# The interface of a three-helix minibinder on an archaeal HIT family protein

## The starting design and its seat on the target

The target was an archaeal HIT family protein, a member of the group named for its histidine triad motif.

Target sequence: MADCIFCKIIKEEIPCAKVYENDEVLAFLDISPVNKGHVLVLPKKHFENIENLPDEILCEIARTIKKLSKAALKAVGADSFNLGLNNGKNAGQLVQHVHFHIMPRFENDGYKLWIGKKYTEGEMEKIAKSIKKNL

The binder was a 70-residue minibinder of three helices.

Starting binder sequence: QSAVEKMKELLEKAKKILAENKGEEGKKEVKALKEEAFDIFFEEQEKGPNSEKLELMYELLAVHHKVEKQ

Structure prediction before any mutation:
């Protein structure tokens, strides 16, 4: 899309700190990192969300994430990372071009994980059944 | 004045400098505007995600990139 910020980065109209590129995938550093070495990995073609992403491109992204996470951790001296995808507005997706986050983590880096909730009686089994039905 | 309005003003100033093509003086001015916009952007991040600020920040980066190529 001509007005998509990430499409503009892919076309080199906006500069980025590129760390990986092939025919299908681009990866570059986030300008507002969670921690140093925060990488964004995205398809070069414009797809808004993961459900629009062709399986073969999703697989290539997954292989790229595996390779880049190792490199990013080594570059910044981290031994752990979170892999994230903000898919949809309510998940905090700010740019409508699907992108995955590699976020290096450090001891005492000040971030907290999600806090879990409890199911009510029978709720977990009902939800599991519904998920299977909608596959 | 809101952070979004201030960042919009910085972007418009940068666009004018780009159009004026002032050489090294323009490059220095736009770099300073970019740095000011980053300060605003980071100060406001604790208020949560904001796509308009993110878009403005990237647009200013693009203008800075174009000025540097003059």

Every structure and every effect on binding described here came from a prediction model; none was measured in the laboratory.

The starting design met the target through helix 2, helix 3 and the loop between them. On helix 2, binder F41 and F42 lay against target S32, and Q45 hydrogen-bonded to it. Across the loop and into helix 3, P49, S51 and L54 packed against target L94, with L54 also reaching I31. Further along helix 3, E55 met I5, L61 met I31, A62 met I14 and H65 met P15. Y58 had the broadest contact, touching I5, F6, I9, I14 and I31 of the target.

## Helix 3 beside I31, I14 and P15

The first round combined E55F and L61K, both on helix 3. In the starting design E55 packed against target I5 and L61 against I31. For the binder carrying E55F/L61K, the association with the target was predicted to be disfavored relative to the running best, which remained the starting design. The model gave no reliable pose, so no new contacts could be read. A likely contributor was the charge that lysine placed where a nonpolar side chain had met isoleucine.

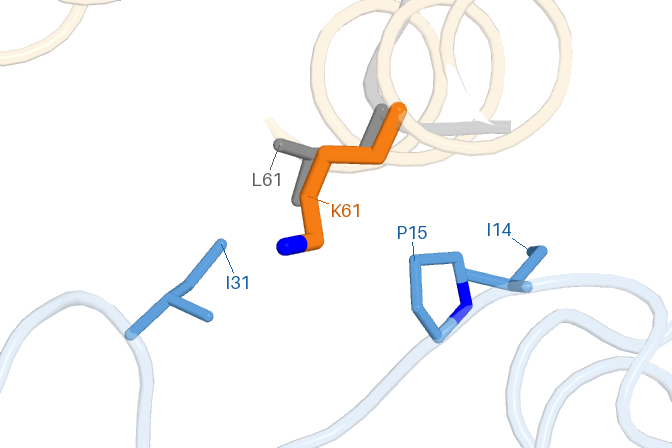
Close-up of L61K, with the old side chain in gray, the new one in orange and target residues I14, P15 and I31 in blue. Only one of the repeated predictions is pictured each time, with dashes for its possible hydrogen bonds; a bond that most other predictions lack is treated as absent in the text.

The next round tested K22R/K53A/L61I on the starting design. K22, in a loop, and K53, on helix 3, had no steady contact with the target, while L61 packed against I31. With K22R/K53A/L61I in place, the binder's engagement with the target was predicted to be enhanced, and all three mutations were carried forward. I61 kept I31 and added P15; R22 and A53 still made no steady contact. The branched, nonpolar side chain probably suited this greasy patch, though the round did not separate its effect from the other two.

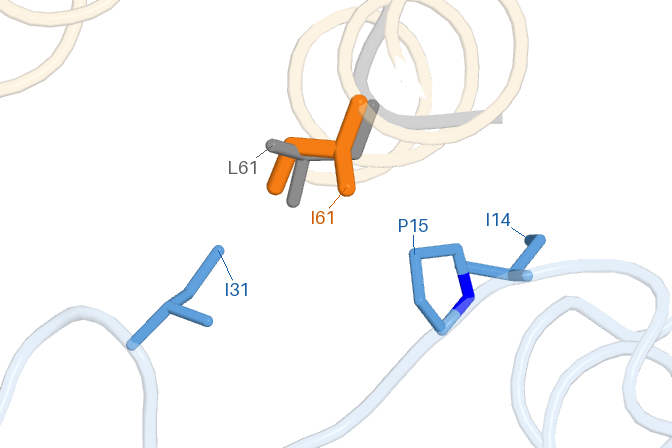
Close-up of L61I beside target residues I14, P15 and I31.

F38L/Q45M/E55D/M57L followed. On helix 2, F38 grazed target I31 and Q45 grazed S32; on helix 3, E55 lightly met D3 and I5, and M57 brushed I31. Per the model, F38L/Q45M/E55D/M57L probably impaired recognition of the target, and the running best stood. M45 now packed on L94 and L57 on I31, but L38 lost its touch, D55 reached only I5, and the unchanged I61 let go of I31. The losses may have outweighed the gains, with no single mutation identifiable as the cause.

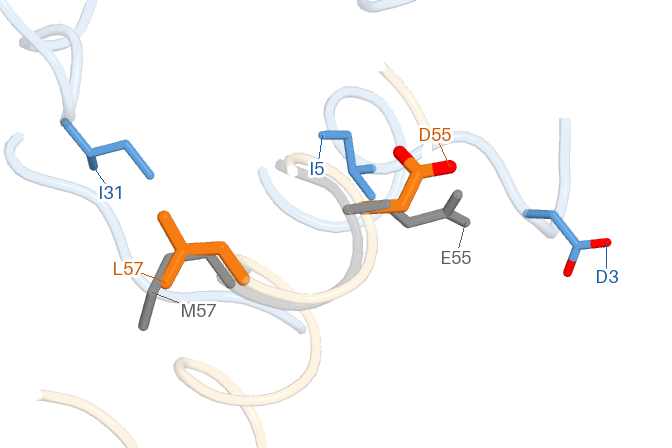
Close-up of E55D and M57L with target residues D3, I5 and I31.

F41H/A62V/H65N was then tried on the same running best. F41 of helix 2 packed on target S32, while A62 and H65 of helix 3 packed on I14 and P15. For the binder carrying F41H/A62V/H65N, the association with the target was predicted to be strongly disfavored relative to the running best, which was kept. No trustworthy pose emerged. The bulkier V62 may have crowded I14, but the three changes could not be told apart.

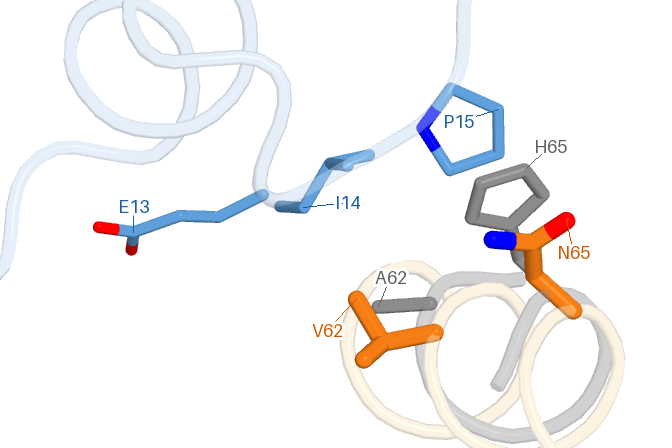
Close-up of A62V and H65N near target residues E13, I14 and P15.

## The contact surface around L94

Q45M/S51A joined a helix 2 residue that grazed target S32 to a helix 3 residue that packed on L94. With Q45M/S51A, the binder's engagement with the target was predicted to be enhanced, and both mutations entered the running best. M45 now lightly touched L94 as well as S32, and A51 kept its packing on L94. Two polar side chains had given way to nonpolar ones beside a leucine, a plausible reason for the gain, although the pair was not split.

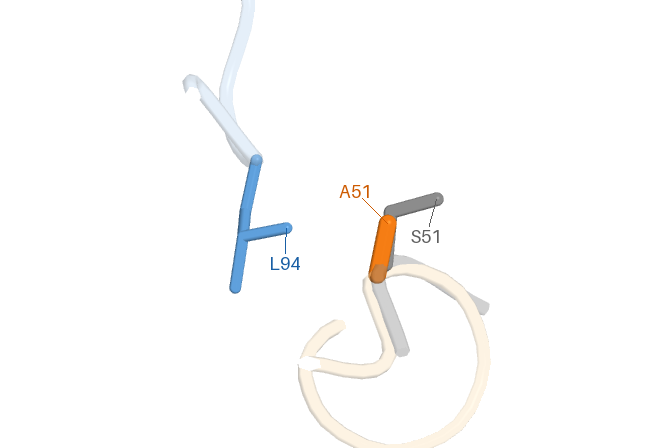
Close-up of S51A beside target residue L94.

The following round placed F42L/A51E/L54A/E55D on the new running best. F42 packed on target S32, A51 on L94, L54 on both I31 and L94, and E55 grazed I5. Per the model, F42L/A51E/L54A/E55D probably impaired recognition of the target, and none of the four was kept. E51 only skimmed L94, V95 and Q96, L42 only skimmed S32, A54 lost I31, and F41 lost S32. F38, M45, P49 and D55 gained packing on S32, L94, G92 and I5 respectively, without rescuing the ranking. A charged side chain against L94 and a shortened one at 54 were the likeliest weaknesses.

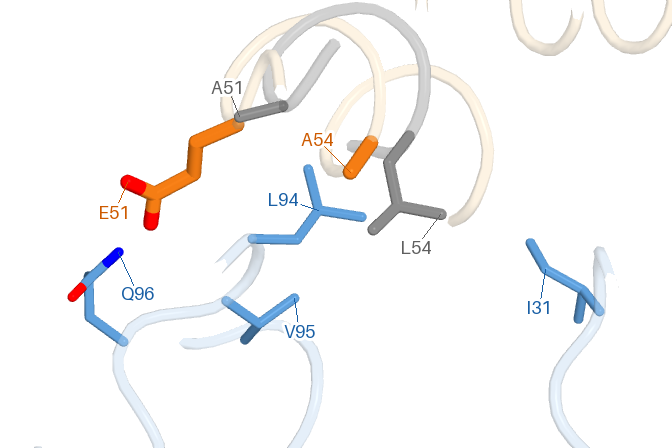
Close-up of L54A and A51E with target residues I31, L94, V95 and Q96.

M45N/P49F/H65M came next. M45 of helix 2 lightly touched target S32 and L94, P49 of the loop packed on L94, and H65 of helix 3 packed on P15. For the binder carrying M45N/P49F/H65M, the association with the target was predicted to be strongly disfavored relative to the running best, which did not change. The model could not place the variant with confidence. Asparagine offers L94 less nonpolar surface than methionine, but the share of each mutation in the loss stayed unknown.

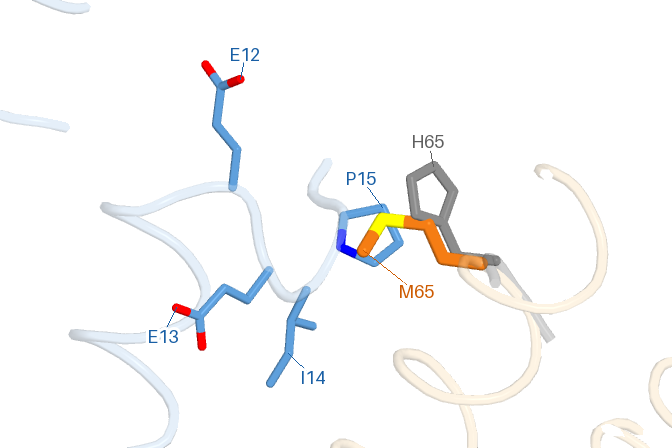
Close-up of H65M near target residues E12, E13, I14 and P15.

## The hydrophobic pocket under helix 3

Y58L/I61V altered two neighbors on helix 3: Y58, which packed on target I5, F6, I9, I14 and I31, and I61, which packed on P15. With Y58L/I61V, the binder's engagement with the target was predicted to be severely impaired, and the running best was retained. V61 still packed on P15, whereas L58 held only I5 and I31. The likely reason was the lost breadth of the aromatic side chain, which had also covered F6, I9 and I14.

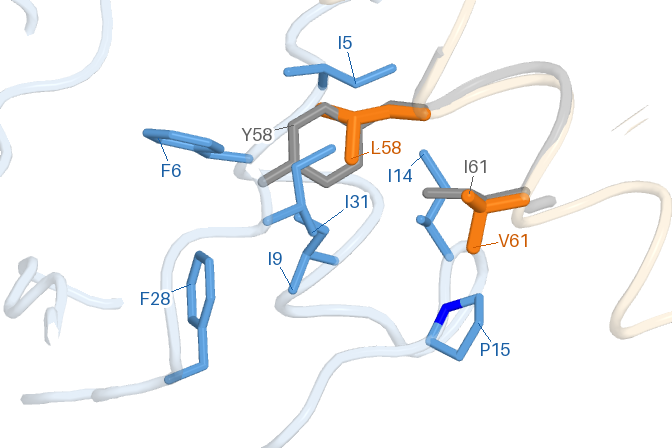
Close-up of Y58L and I61V with target residues I5, F6, I9, I14, P15, F28 and I31.

A51V/E55A changed two further helix 3 positions, A51 packing on target L94 and E55 grazing I5. Per the model, A51V/E55A probably impaired recognition of the target by a wide margin, and neither mutation was kept. V51 still packed on L94 and A55 still grazed I5, but the unchanged L54 lost its packing on L94. Perhaps the larger valine displaced L54; even so, that one loss hardly explained so large a fall.

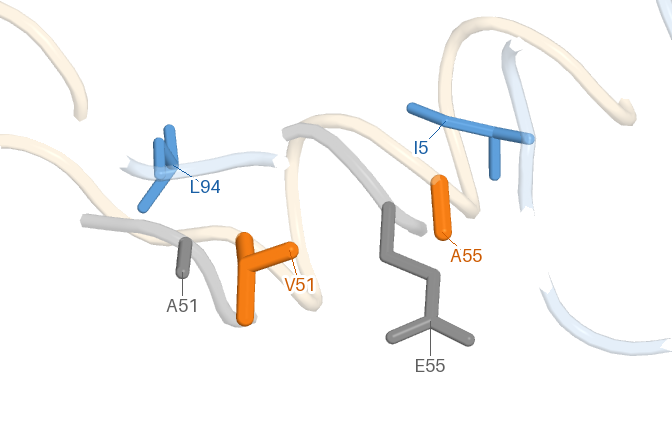
Close-up of A51V and E55A beside target residues I5 and L94.

In E55I/M57W/H65I, E55 and M57 had only slight contacts, with target I5 and I31 respectively, while H65 packed on P15. For the binder carrying E55I/M57W/H65I, the association with the target was predicted to be strongly disfavored relative to the running best, which again stood. No dependable pose was returned. The much larger W57 may have been hard to fit, but this remained conjecture with three residues altered together.

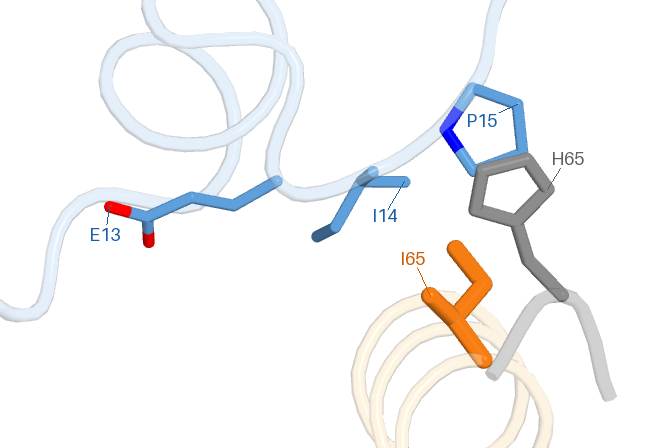
Close-up of H65I near target residues E13, I14 and P15.

F41Y/F42S/Y58K spanned two helices. F41 packed on target I31 and S32, F42 on S32, and Y58 on its five partners, I5, F6, I9, I14 and I31. With F41Y/F42S/Y58K, the binder's engagement with the target was predicted to be severely impaired, and all three mutations were dropped. The interface was not confidently modelled. A positive charge in place of an aromatic ring among so many nonpolar residues was a probable cause, though not an isolated one.

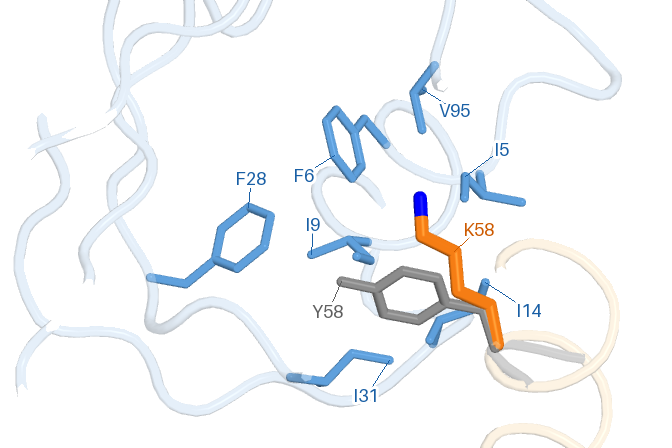
Close-up of Y58K laid onto the earlier design's pose, with target residues I5, F6, I9, I14, F28, I31 and V95.

## Helix 2 against S32

F41Y/F42Y/P49Q/A51V touched helix 2, the loop and helix 3. F41 packed on target I31 and S32, F42 on S32, and both P49 and A51 on L94. Per the model, F41Y/F42Y/P49Q/A51V probably impaired recognition of the target, and the running best held. All the old packing survived, and Y41 gained a hydrogen bond to S32 while the side chain of Y42 gained one to the backbone of I31. The contacts therefore did not explain the loss.

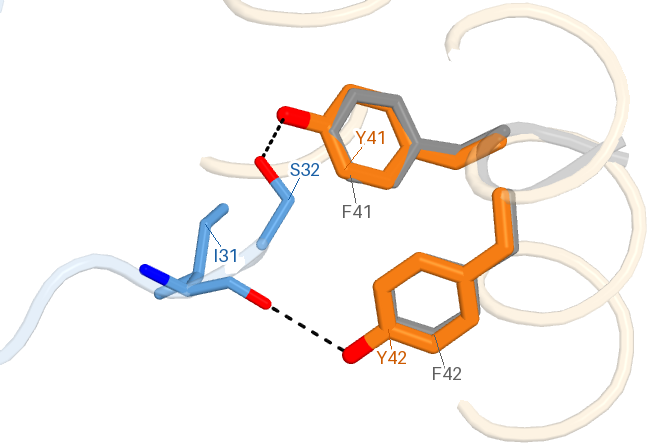
Close-up of F41Y and F42Y beside target residues I31 and S32.

F41Y returned with only N50Q for company. F41 packed on target I31 and S32, and N50, in the loop, grazed L94. For the binder carrying F41Y/N50Q, the association with the target was predicted to be disfavored relative to the running best, which was left as it was. Y41 hydrogen-bonded to S32 and still packed on it but lost I31, while Q50 kept the light touch on L94. The polar contact perhaps did not repay the lost nonpolar one.

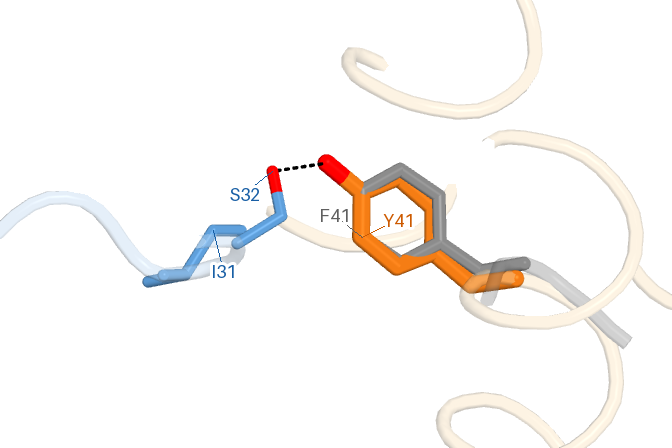
Close-up of F41Y beside target residues I31 and S32.

## The loop and the start of helix 3

N50D/L54T paired the loop residue N50, which skimmed target L94, with L54 of helix 3, which packed on I31 and L94. With N50D/L54T, the binder's engagement with the target was predicted to be impaired, and neither mutation was kept. D50 still skimmed L94, but T54 managed only light contact with I5, L94 and V95. Threonine is smaller and more polar than leucine, which probably weakened the packing.

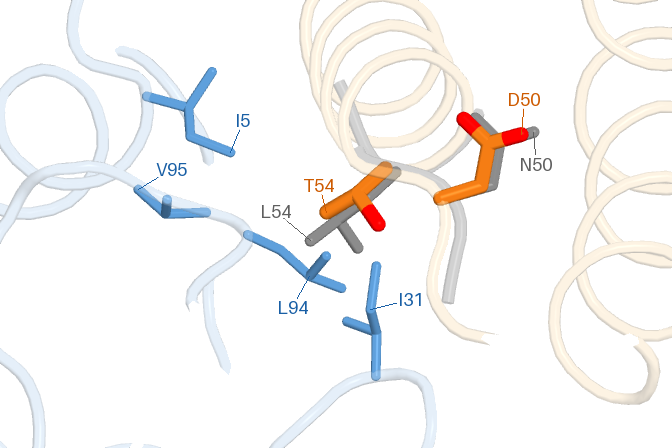
Close-up of L54T and N50D with target residues I5, I31, L94 and V95.

A51Y/I61D altered two helix 3 residues, A51 packing on target L94 and I61 on P15. Per the model, A51Y/I61D probably impaired recognition of the target severely, and the running best was unchanged. No credible pose was found. A bulky ring at 51 and a charge at 61 were both plausible culprits, and the round could not apportion the blame.

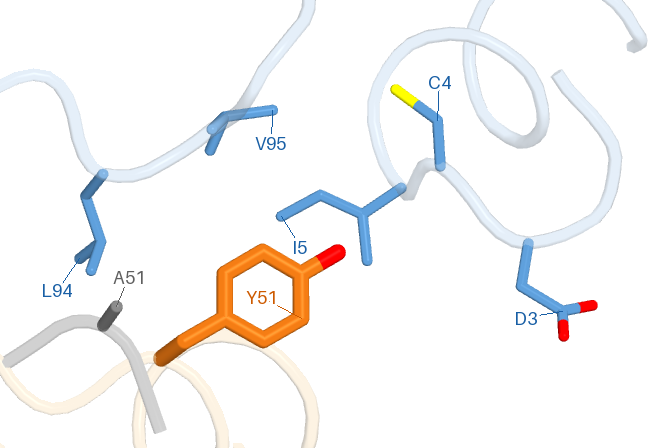
Close-up of A51Y with target residues D3, C4, I5, L94 and V95.

## The I5–K8 edge and the outer helix faces

E55N/E59L changed E55, which grazed target I5, and E59, which had no steady contact, both on helix 3. For the binder carrying E55N/E59L, the association with the target was predicted to be favored over the running best, and both mutations were carried forward. N55 still only grazed I5, and L59 lightly touched K8. Such small changes in contact did not account for the improvement.

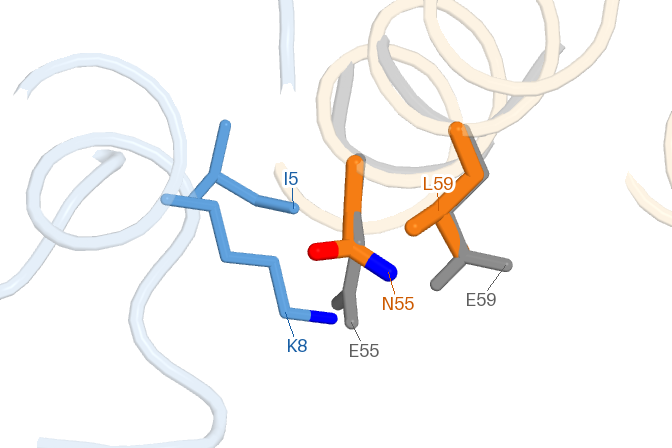
Close-up of E55N and E59L beside target residues I5 and K8.

L18Y/K34Y/F41Y/F42L was built on that design. L18 of helix 1 and K34 of helix 2 had no steady contact with the target, F41 packed on I31 and S32, and F42 packed on S32. With L18Y/K34Y/F41Y/F42L, the binder's engagement with the target was predicted to be enhanced, and all four mutations were adopted. Y41 kept both partners and added a hydrogen bond to S32, L42 merely grazed S32, and L54 lost I31; Y18 and Y34 stayed clear of the target. The contacts gave a mixed picture, and the gain could not be assigned to any one mutation.

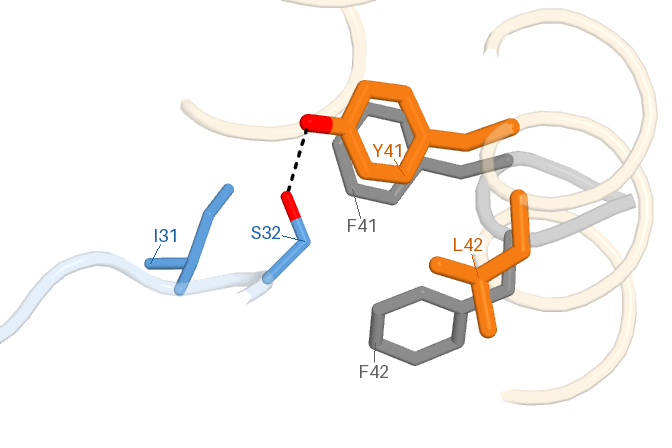
Close-up of F41Y and F42L beside target residues I31 and S32.

V4A/L60M altered V4 on helix 1 and L60 on helix 3, neither in steady contact with the target. Per the model, V4A/L60M probably left recognition of the target intact, and the running best was not replaced. A4 and M60 also made no steady contact, consistent with the lack of effect.

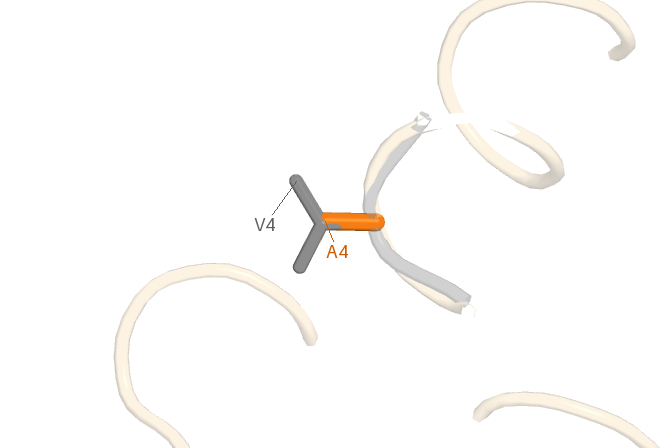
Close-up of V4A, with no target residue close enough to be drawn.

## The resulting design

The overall best was therefore the design reached with L18Y/K34Y/F41Y/F42L, on top of the mutations kept earlier.

Final binder sequence: QSAVEKMKELLEKAKKIYAENRGEEGKKEVKALYEEAFDIYLEEMEKGPNAEALNLMYLLIAVHHKVEKQ

It was predicted to bind far better than the starting design, with a confidently modelled interface. M45, P49, A51 and L54 packed on target L94, Y41 on I31 and S32 with a hydrogen bond to S32, and M57 on I31. Y58 kept all five of its partners, I61 covered P15 and I31, and N55, A62 and H65 met I5, I14 and P15.

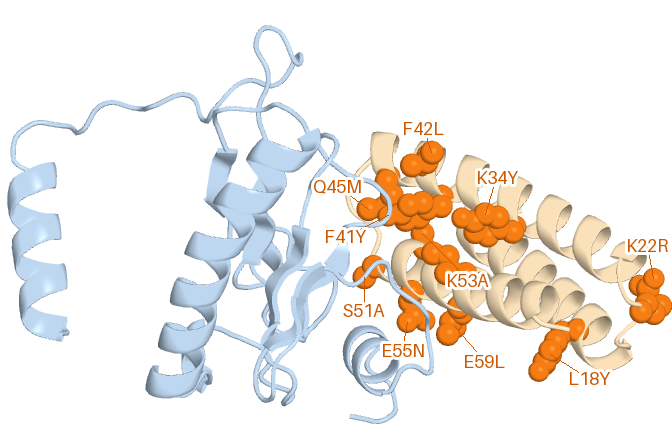
The whole final complex, with the target in pale blue, the binder in pale orange and the side chains that differ from the start as orange spheres.

## What this target wants from a binder

The predictions favored a largely nonpolar helix 3 with a broad aromatic residue at its center. Position 58 called for tyrosine: leucine and lysine there both appeared in rounds with large losses, and leucine visibly gave up part of the pocket. Position 61 favored isoleucine against I31 and P15, while lysine and aspartate, both charged, accompanied losses.

Around L94, the predictions favored a small nonpolar residue at 51, since glutamate, valine and tyrosine all featured in losing rounds. Leucine at 54 was best left alone, as alanine and threonine both made weaker contacts. Methionine at 45 and proline at 49 belonged to the final interface, but their own contributions were never isolated.

Other positions demand more caution. At 41, tyrosine appeared in losing rounds as well as in the last improvement, so its hydrogen bond to S32 was no guarantee of a gain. At 55, asparagine was carried forward, whereas phenylalanine, aspartate, alanine and isoleucine all sat in losing combinations, and the contacts do not explain why. Every replacement of H65 coincided with a large loss, always in company, so keeping histidine against P15 is the safer choice. Overall, the predictions advise against charge facing I31, P15 or L94, bulk at 51, and any trimming of Y58 or L54.